User: The target is small ribosomal subunit protein bS16 from Candidatus Sungbacteria.

Target sequence: MLTIRFQRTGRRNDPAFRIVLAEQRSKPKSGELEILGSHHPKTKSTTLKQERIVYWLSKGAKASATVHNLLIAKGVIHGKKVHVVKAKPAASAVT

Starting minibinder: QNPLEEYLKNFTVRQAIKEMEEMVENMSDEELEDEDELADAMMAIMLEYEEKLSSEESDFLMEVWDEMVAEQRRRRRARRLQ

Co-folded model of the target and the binder:
């Protein structure tokens, strides 16, 4: 299954991220199939190859929840953002 | 005053740290060793707060994430040696 996910790049004191197309069960660090964009959290810079992303989604590639939310925020796709951070539902409704 | 302690006065920074702690604690041993899963998890939190964080606050949070991951890896390996 093809996925679209973040990949960390850059150096420790200058971290950067790529948005990549990859196999979900590929060997660790076997490499990405295609670079679809980048994001730099410190400068808040985002680059997206919109047409390539839409193409792969149309072919059945699955975006991670994080990438999915970014694509909605940047207007590449339409949809409802998903909640990625899991809080335990262990907070009982105790009286 | 330590600049790191100054960042902790920001509610947004404290909220992000709390979410990072929860995420790292809930990751499996396999996920903690998978750099692609780690990148995706960190970015989930960083993007959630992006508009409320300064450049320096974002840098601080990424350092905190790396320290949390390293500490959790050490704790899980230490439990296996007992």
């Amino acid at each position: 299954m093809l996925t679209i996910r973040f990949q960390r790049t850059g150096r420790r004191n200058d971290p950067a991220f790529r948005i990549v197309l990859a196999e979900q069960r590929s060997k660790p660090k076997s490499g990405e199939l295609e670079i679809l964009g980048s994001h730099h959290p410190k400068t808040k810079s985002t680059t997206l190859k919109q047409e390539r992303i839409v193409y792969w989604l149309s072919k059945g590639a699955k975006a991670s929840a994080t990438v999915h939310n970014l694509l909605i925020a940047k207007g590449v796709i339409h949809g409802k953002k998903v909640h990625v951070v899991k809080a335990k539902p262990a907070a009982s409704a105790v009286t | 005053q330590n600049p790191l302690e100054e960042y902790l006065k920001n509610f947004t920074v404290r909220q992000a740290i709390k979410e990072m702690e929860e995420m790292v604690e809930n990751m499996s041993d396999e996920e903690l060793e998978d750099e692609d899963e780690l990148a995706d998890a960190m970015m989930a939190i960083m993007l959630e707060y992006e508009e409320k964080l300064s450049s320096e606050e974002s840098d601080f949070l990424m350092e905190v994430w790396d320290e949390m991951v390293a500490e959790q890896r050490r704790r899980r390996r230490a439990r296996r040696l007992q």

All structures and binding effects discussed here come from computation, not measurement.

What happens with Leu53 to Val in the binder, a loop residue whose backbone hydrogen-bonds to the target's Lys44?

Expert: Predicted affinity is essentially unchanged, so the starting design remains the parent. Val53 only grazes Lys44 and the hydrogen bond is gone, which suggests that this bond contributes little by itself.

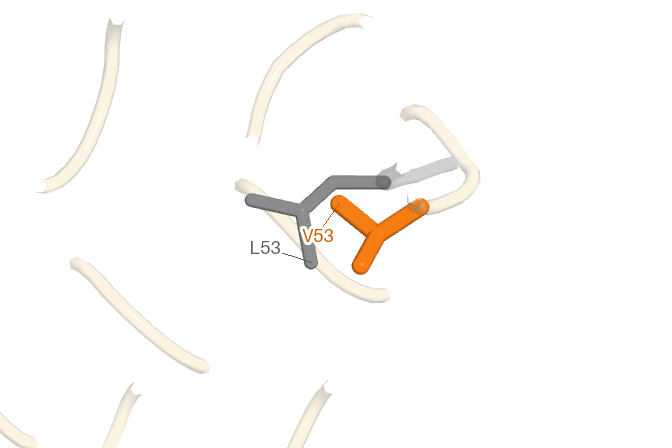
Leu53 to Val, with no target residue near enough to draw; close-ups show old side chains in gray, new ones in orange and target residues in blue. Each close-up shows one of several predicted models, with close polar atoms joined by dashes; the text goes by what most predictions agree on, which may be fewer bonds.

User: How about Glu22 to Trp, Glu35 to Gln and Leu47 to Arg? Glu22 brushes the target's Val85 and Lys86, Glu35 has no steady contact, and Leu47 packs against the target's Phe6, His39 and Leu70.

Expert: This mutant is expected to be a weaker binder. Trp22 reaches the target's Lys88, Gln35 stays unengaged, and Arg47 keeps only Leu70. The binder's Asp40 also loses its hydrogen bond to the Phe6 backbone. Placing a charge on a largely hydrophobic patch is a plausible cause, though the edits are not separated.

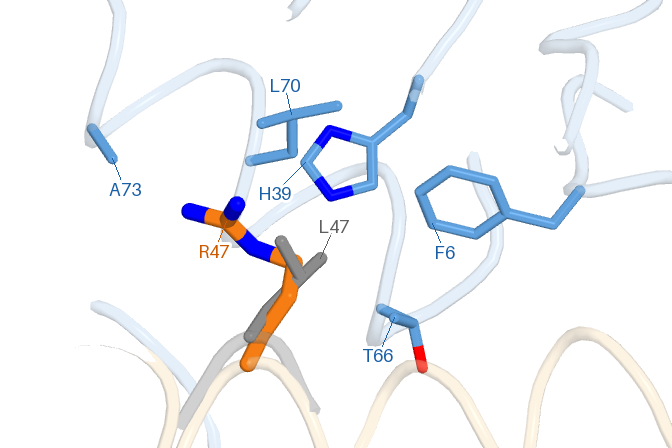
Leu47 to Arg, with the target's Phe6, His39, Thr66, Leu70 and Ala73.

User: And Ala39 to Phe, Met46 to Arg and Glu48 to Ser? Ala39 sits against the target's Phe6, Gln7, Arg8 and Phe17, Met46 skims its Pro41, and Glu48 has no lasting partner.

Expert: The combination is predicted to impair binding. Phe39 keeps the same neighbors, Arg46 meets the target's Phe17, and Ser48 stays free. The binder shifts, however, and its Met42 loses Phe17 while its Met43 loses Pro41. A ring may be too bulky where alanine lies against the target's strand, but the other edits could share the blame.

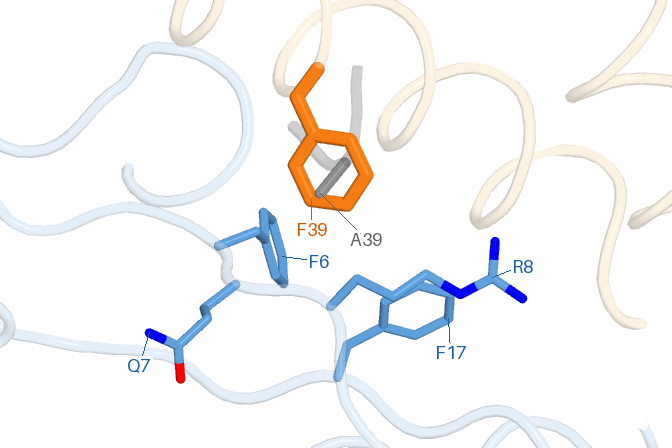
Ala39 to Phe, with the target's Phe6, Gln7, Arg8 and Phe17.

User: Ser58 lightly touches the target's Pro41 and Lys42. What does Ser58 to Val do?

Expert: The calculation rates it level with the parent. Val58 packs against Pro41, a natural partner for a nonpolar side chain, while the binder's Glu50 trades its hydrogen bond with the target's Lys44 for one with His39. The added packing seems too modest to matter alone.

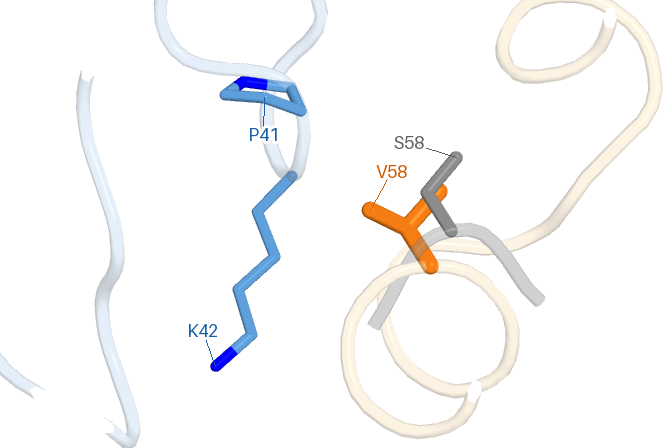
Ser58 to Val, with the target's Pro41 and Lys42.

User: What about Glu35 to Gln alone, where the glutamate has no steady target contact?

Expert: Predicted affinity hardly moves. Gln35 finds no partner either, so the charge here appears dispensable. That points to the edits at 22 or 47 as the likelier trouble in the earlier mutant containing Gln35.

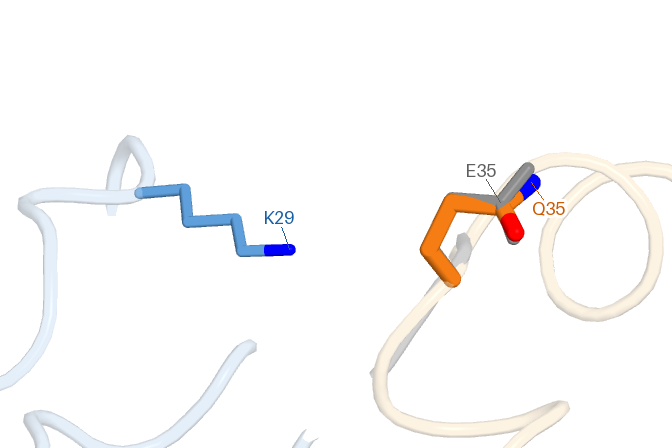
Glu35 to Gln, with the target's Lys29.

User: Consider Asp40 to Gly, Ala44 to Pro and Ser54 to Phe. Asp40 hydrogen-bonds to the target's Ser64, Thr66 and Phe6 backbone. Ala44 rests on the target's Thr66 and Val84, and Ser54 grazes its Lys44.

Expert: Predicted affinity is far lower. The model cannot place the binder reliably, so there are no new contacts to describe. Glycine removes the hydrogen-bonding carboxylate, and both glycine and proline tend to destabilize helices. Either effect could undo the main binding helix, and a role for Phe54 cannot be excluded.

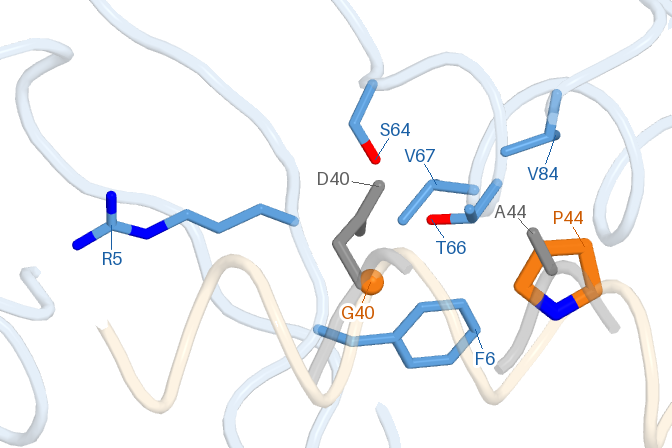
Asp40 to Gly and Ala44 to Pro, with the target's Arg5, Phe6, Ser64, Thr66, Val67 and Val84.

User: What of Leu47 to Tyr, Glu48 to Asp and Ser58 to Ala? Leu47 lies on the target's Phe6, His39 and Leu70, Glu48 is unengaged, and Ser58 skims the target's Pro41 and Lys42.

Expert: These edits are computed to be unfavorable. Tyr47 retains His39 and Leu70 but loses Phe6, while Asp48 and Ala58 make little or no contact. Arg47 also lost Phe6, so leucine may fit this patch better than longer, more polar side chains, although neither replacement is seen alone.

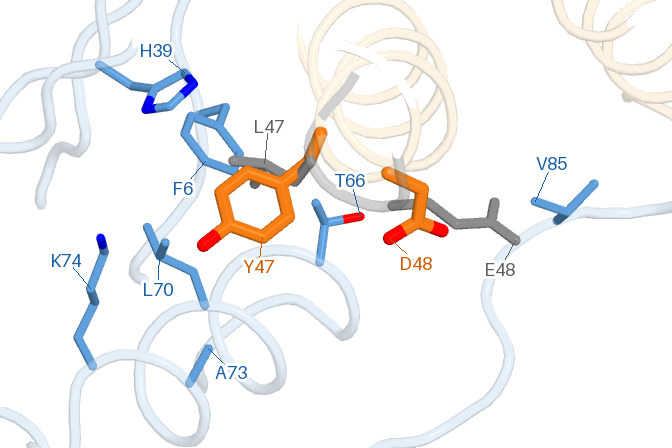
Leu47 to Tyr and Glu48 to Asp, with nearby target residues including Phe6, His39 and Leu70.

User: Glu22 makes only glancing contact with the target's Val85 and Lys86. How does Glu22 to Tyr fare?

Expert: It is neither favored nor disfavored by the calculation. Tyr22 packs against the target's Lys88, as tryptophan did. That lysine lies in a loop near the chain's end, which may be too mobile to reward the contact.

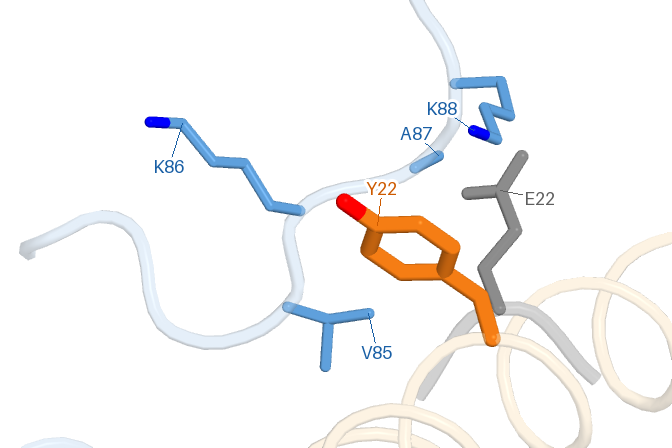
Glu22 to Tyr, with the target's Val85, Lys86, Ala87 and Lys88.

User: What about Glu50 to Gln with Ser55 to Trp? Glu50 packs on the target's Lys44 and bonds to it through the backbone, while Ser55 packs on the target's Lys42 and bonds to that residue's backbone.

Expert: The mutant is expected to bind about as well as the parent. Trp55 spreads over the target's Pro15, Pro41 and Lys42, but Gln50 only brushes His39 and Lys44, and both hydrogen bonds disappear. The new packing may offset those losses.

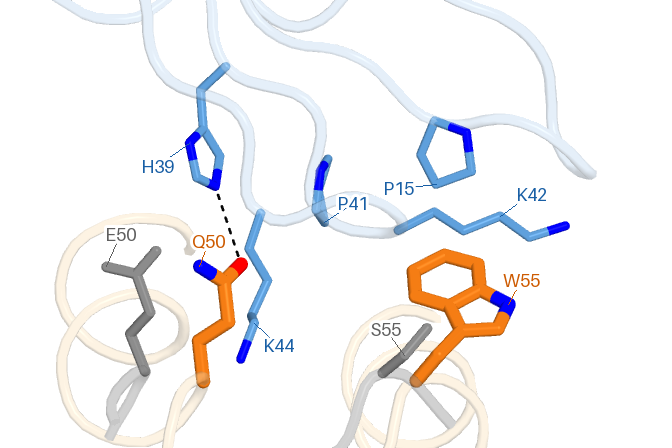
Ser55 to Trp and Glu50 to Gln, with the target's Pro15, His39, Pro41, Lys42 and Lys44.

User: And Glu19 to Arg with Asp40 to Leu? Glu19 has no steady contact, and Asp40 bonds to the target's Ser64, Thr66 and Phe6 backbone.

Expert: The pair is predicted to impair binding severely, and no dependable bound arrangement emerges. Leucine suits helices but cannot accept side-chain hydrogen bonds. Both mutants lacking Asp40 fare this way, which implicates its carboxylate, though neither isolates it.

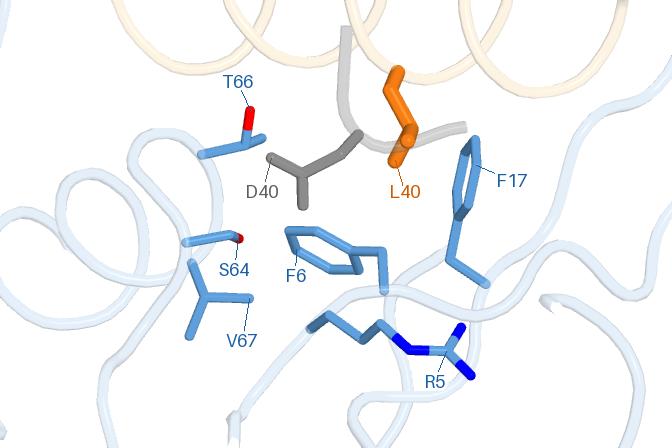
Asp40 to Leu, with the target's Arg5, Phe6, Phe17, Ser64, Thr66 and Val67.

User: What does Glu19 to Ala do, starting from that same unengaged glutamate?

Expert: Predicted affinity stays about the same. Ala19 just reaches the target's Val85. The glutamate seems unnecessary, which adds to the suspicion on Leu40, although arginine at 19 could have a cost of its own.

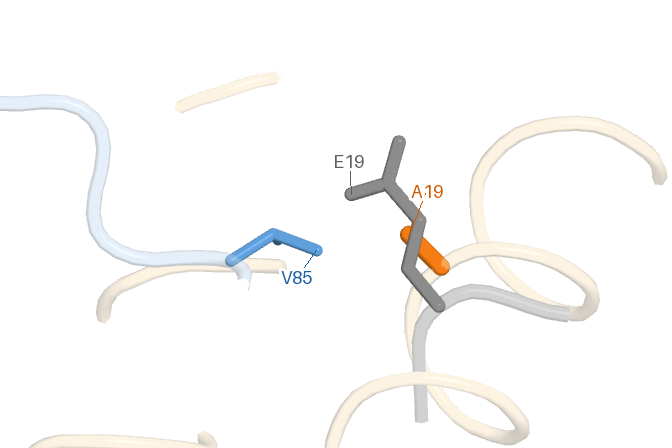
Glu19 to Ala, with the target's Val85.

User: How about Met43 to Ala, Ser58 to Val and Asp59 to Val? Met43 packs against the target's Phe6, Phe17, His39 and Pro41. Ser58 grazes its Pro41 and Lys42, and Asp59 grazes Lys42.

Expert: Predicted affinity is higher, and this mutant becomes the parent. Ala43 keeps Phe6 and Phe17, Val58 packs on Pro41 and Lys42, and Val59 on the target's Asn13 and Lys42. The binder's Met46 now covers Pro41, and its Met62 moves from Pro41 toward Phe17. A smaller residue at 43 may let the helices settle while the valines add nonpolar contact. Val58 was neutral alone, so the gain probably needs at least one of the other edits.

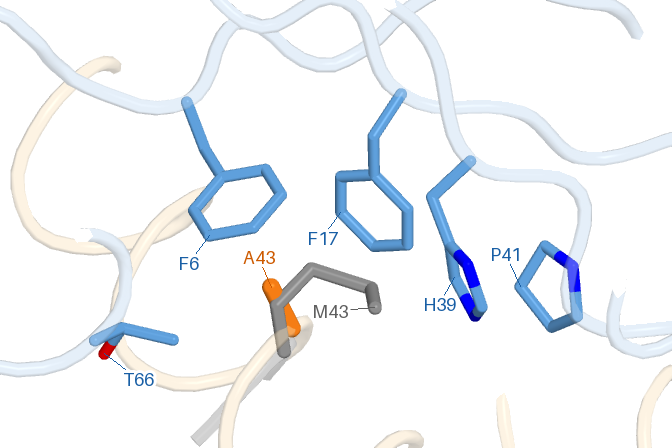
Met43 to Ala, with the target's Phe6, Phe17, His39, Pro41 and Thr66.

User: In this parent, Met62 lies against the target's Arg8, Pro15 and Phe17. What happens with Met62 to Phe?

Expert: The edit is favored by the calculation and is carried forward. Phe62 holds those contacts and regains the target's Pro41. A flat, rigid ring probably fills the space among the prolines and Phe17 better than flexible methionine.

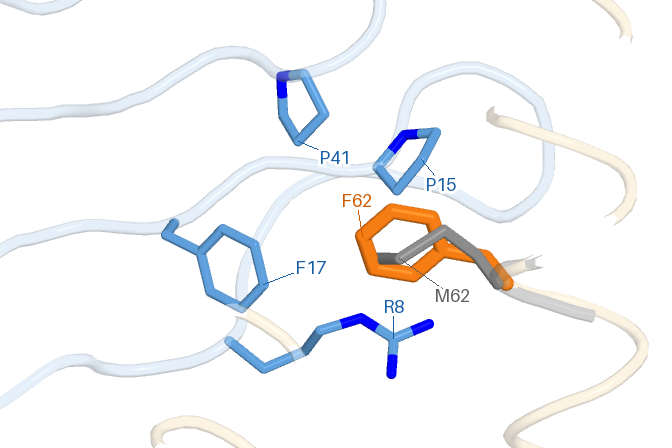
Met62 to Phe, with the target's Arg8, Pro15, Phe17 and Pro41.

User: And Glu51 to Tyr, a loop residue that just brushes the target's Lys44?

Expert: There is no appreciable change in predicted binding, so the parent stands. Tyr51 touches Lys44 just as lightly, suggesting that neither charge nor ring has much to work with here.

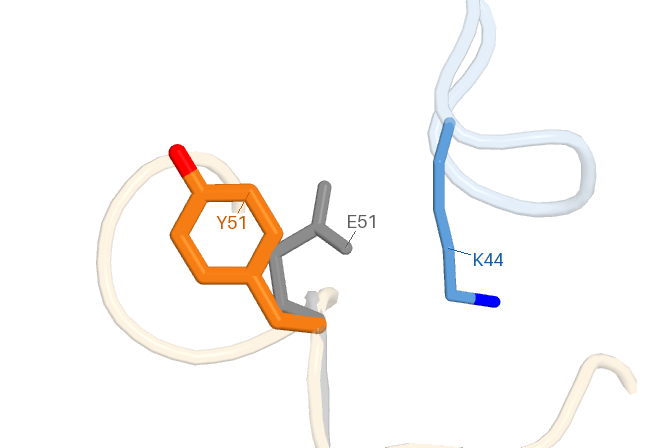
Glu51 to Tyr, with the target's Lys44.

User: Ala39 now packs on the target's Phe6, Gln7 and Arg8. What about Ala39 to Val?

Expert: It is computed to be neutral and is not kept. Val39 gains the target's Phe17 and the binder's Met46 reaches that ring too, but its Met42 loses it, and its Ser55 loses the bond to the target's Lys42. The site seems to tolerate a little extra bulk without rewarding it.

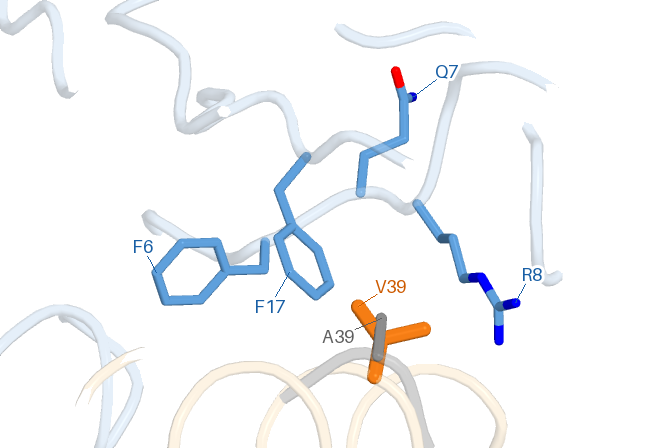
Ala39 to Val, with the target's Phe6, Gln7, Arg8 and Phe17.

User: What of Leu4 to Arg with Ala44 to His? Leu4 has no steady target contact, and Ala44 rests on the target's Val84.

Expert: This mutant is expected to be a stronger binder and becomes the parent. Arg4 makes no steady contact, and His44 still packs on Val84. Histidine might cover that valine more fully, but the contacts do not explain the gain, and neither edit can be credited alone.

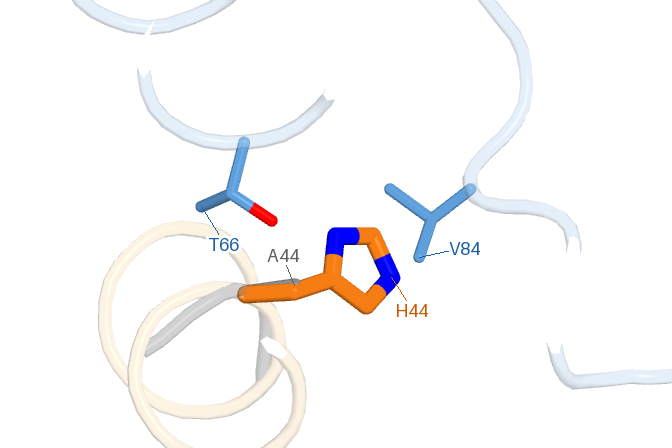
Ala44 to His, with the target's Thr66 and Val84.

User: Which design is best overall, and what does this target want from a binder?

Expert: The best carries Leu4 to Arg, Met43 to Ala, Ala44 to His, Ser58 to Val, Asp59 to Val and Met62 to Phe. Its predicted affinity is far higher than the starting design's, and its interface is modelled with confidence.

Final sequence: QNPREEYLKNFTVRQAIKEMEEMVENMSDEELEDEDELADAMAHIMLEYEEKLSSEEVVFLFEVWDEMVAEQRRRRRARRLQ

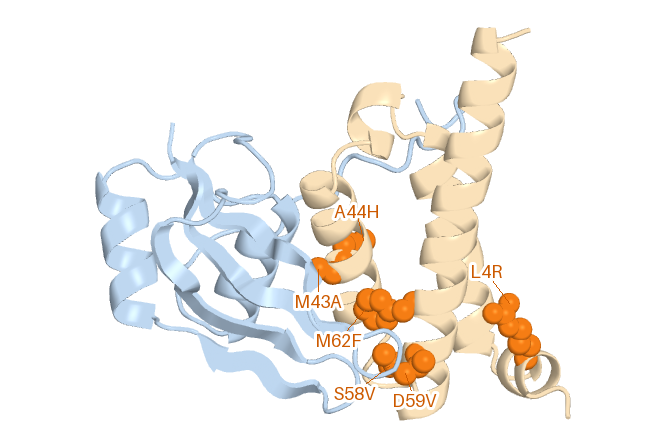
The whole final complex, with the target pale blue, the binder pale orange and side chains that differ from the start as orange spheres.

The predictions favor two binder helices laid over the target's Phe6, Phe17 and Pro41. The first carries Asp40, hydrogen-bonded to the target's Ser64 and Thr66, small residues at 39 and 43, histidine at 44 against the target's Val84, and Leu47 on its Phe6, His39 and Leu70. The second offers valines at 58 and 59 beside the target's Lys42, and Phe62 among its prolines and Phe17, the only gain traced to a single edit.

Acidic residues complement the target's positive charges: the binder's Asp36, Glu37, Glu63 and Asp66 form modelled salt bridges with Arg5, Lys86, Arg12 and Arg8, respectively, though none is probed by an edit.

Single edits at binder positions 19, 22, 35, 51 and 53 offer little. With the caveat that the evidence comes from combined edits, the predictions argue against replacing Asp40, putting proline in its helix, placing a bulky ring at 39, or exchanging Leu47 for a charged or larger polar side chain.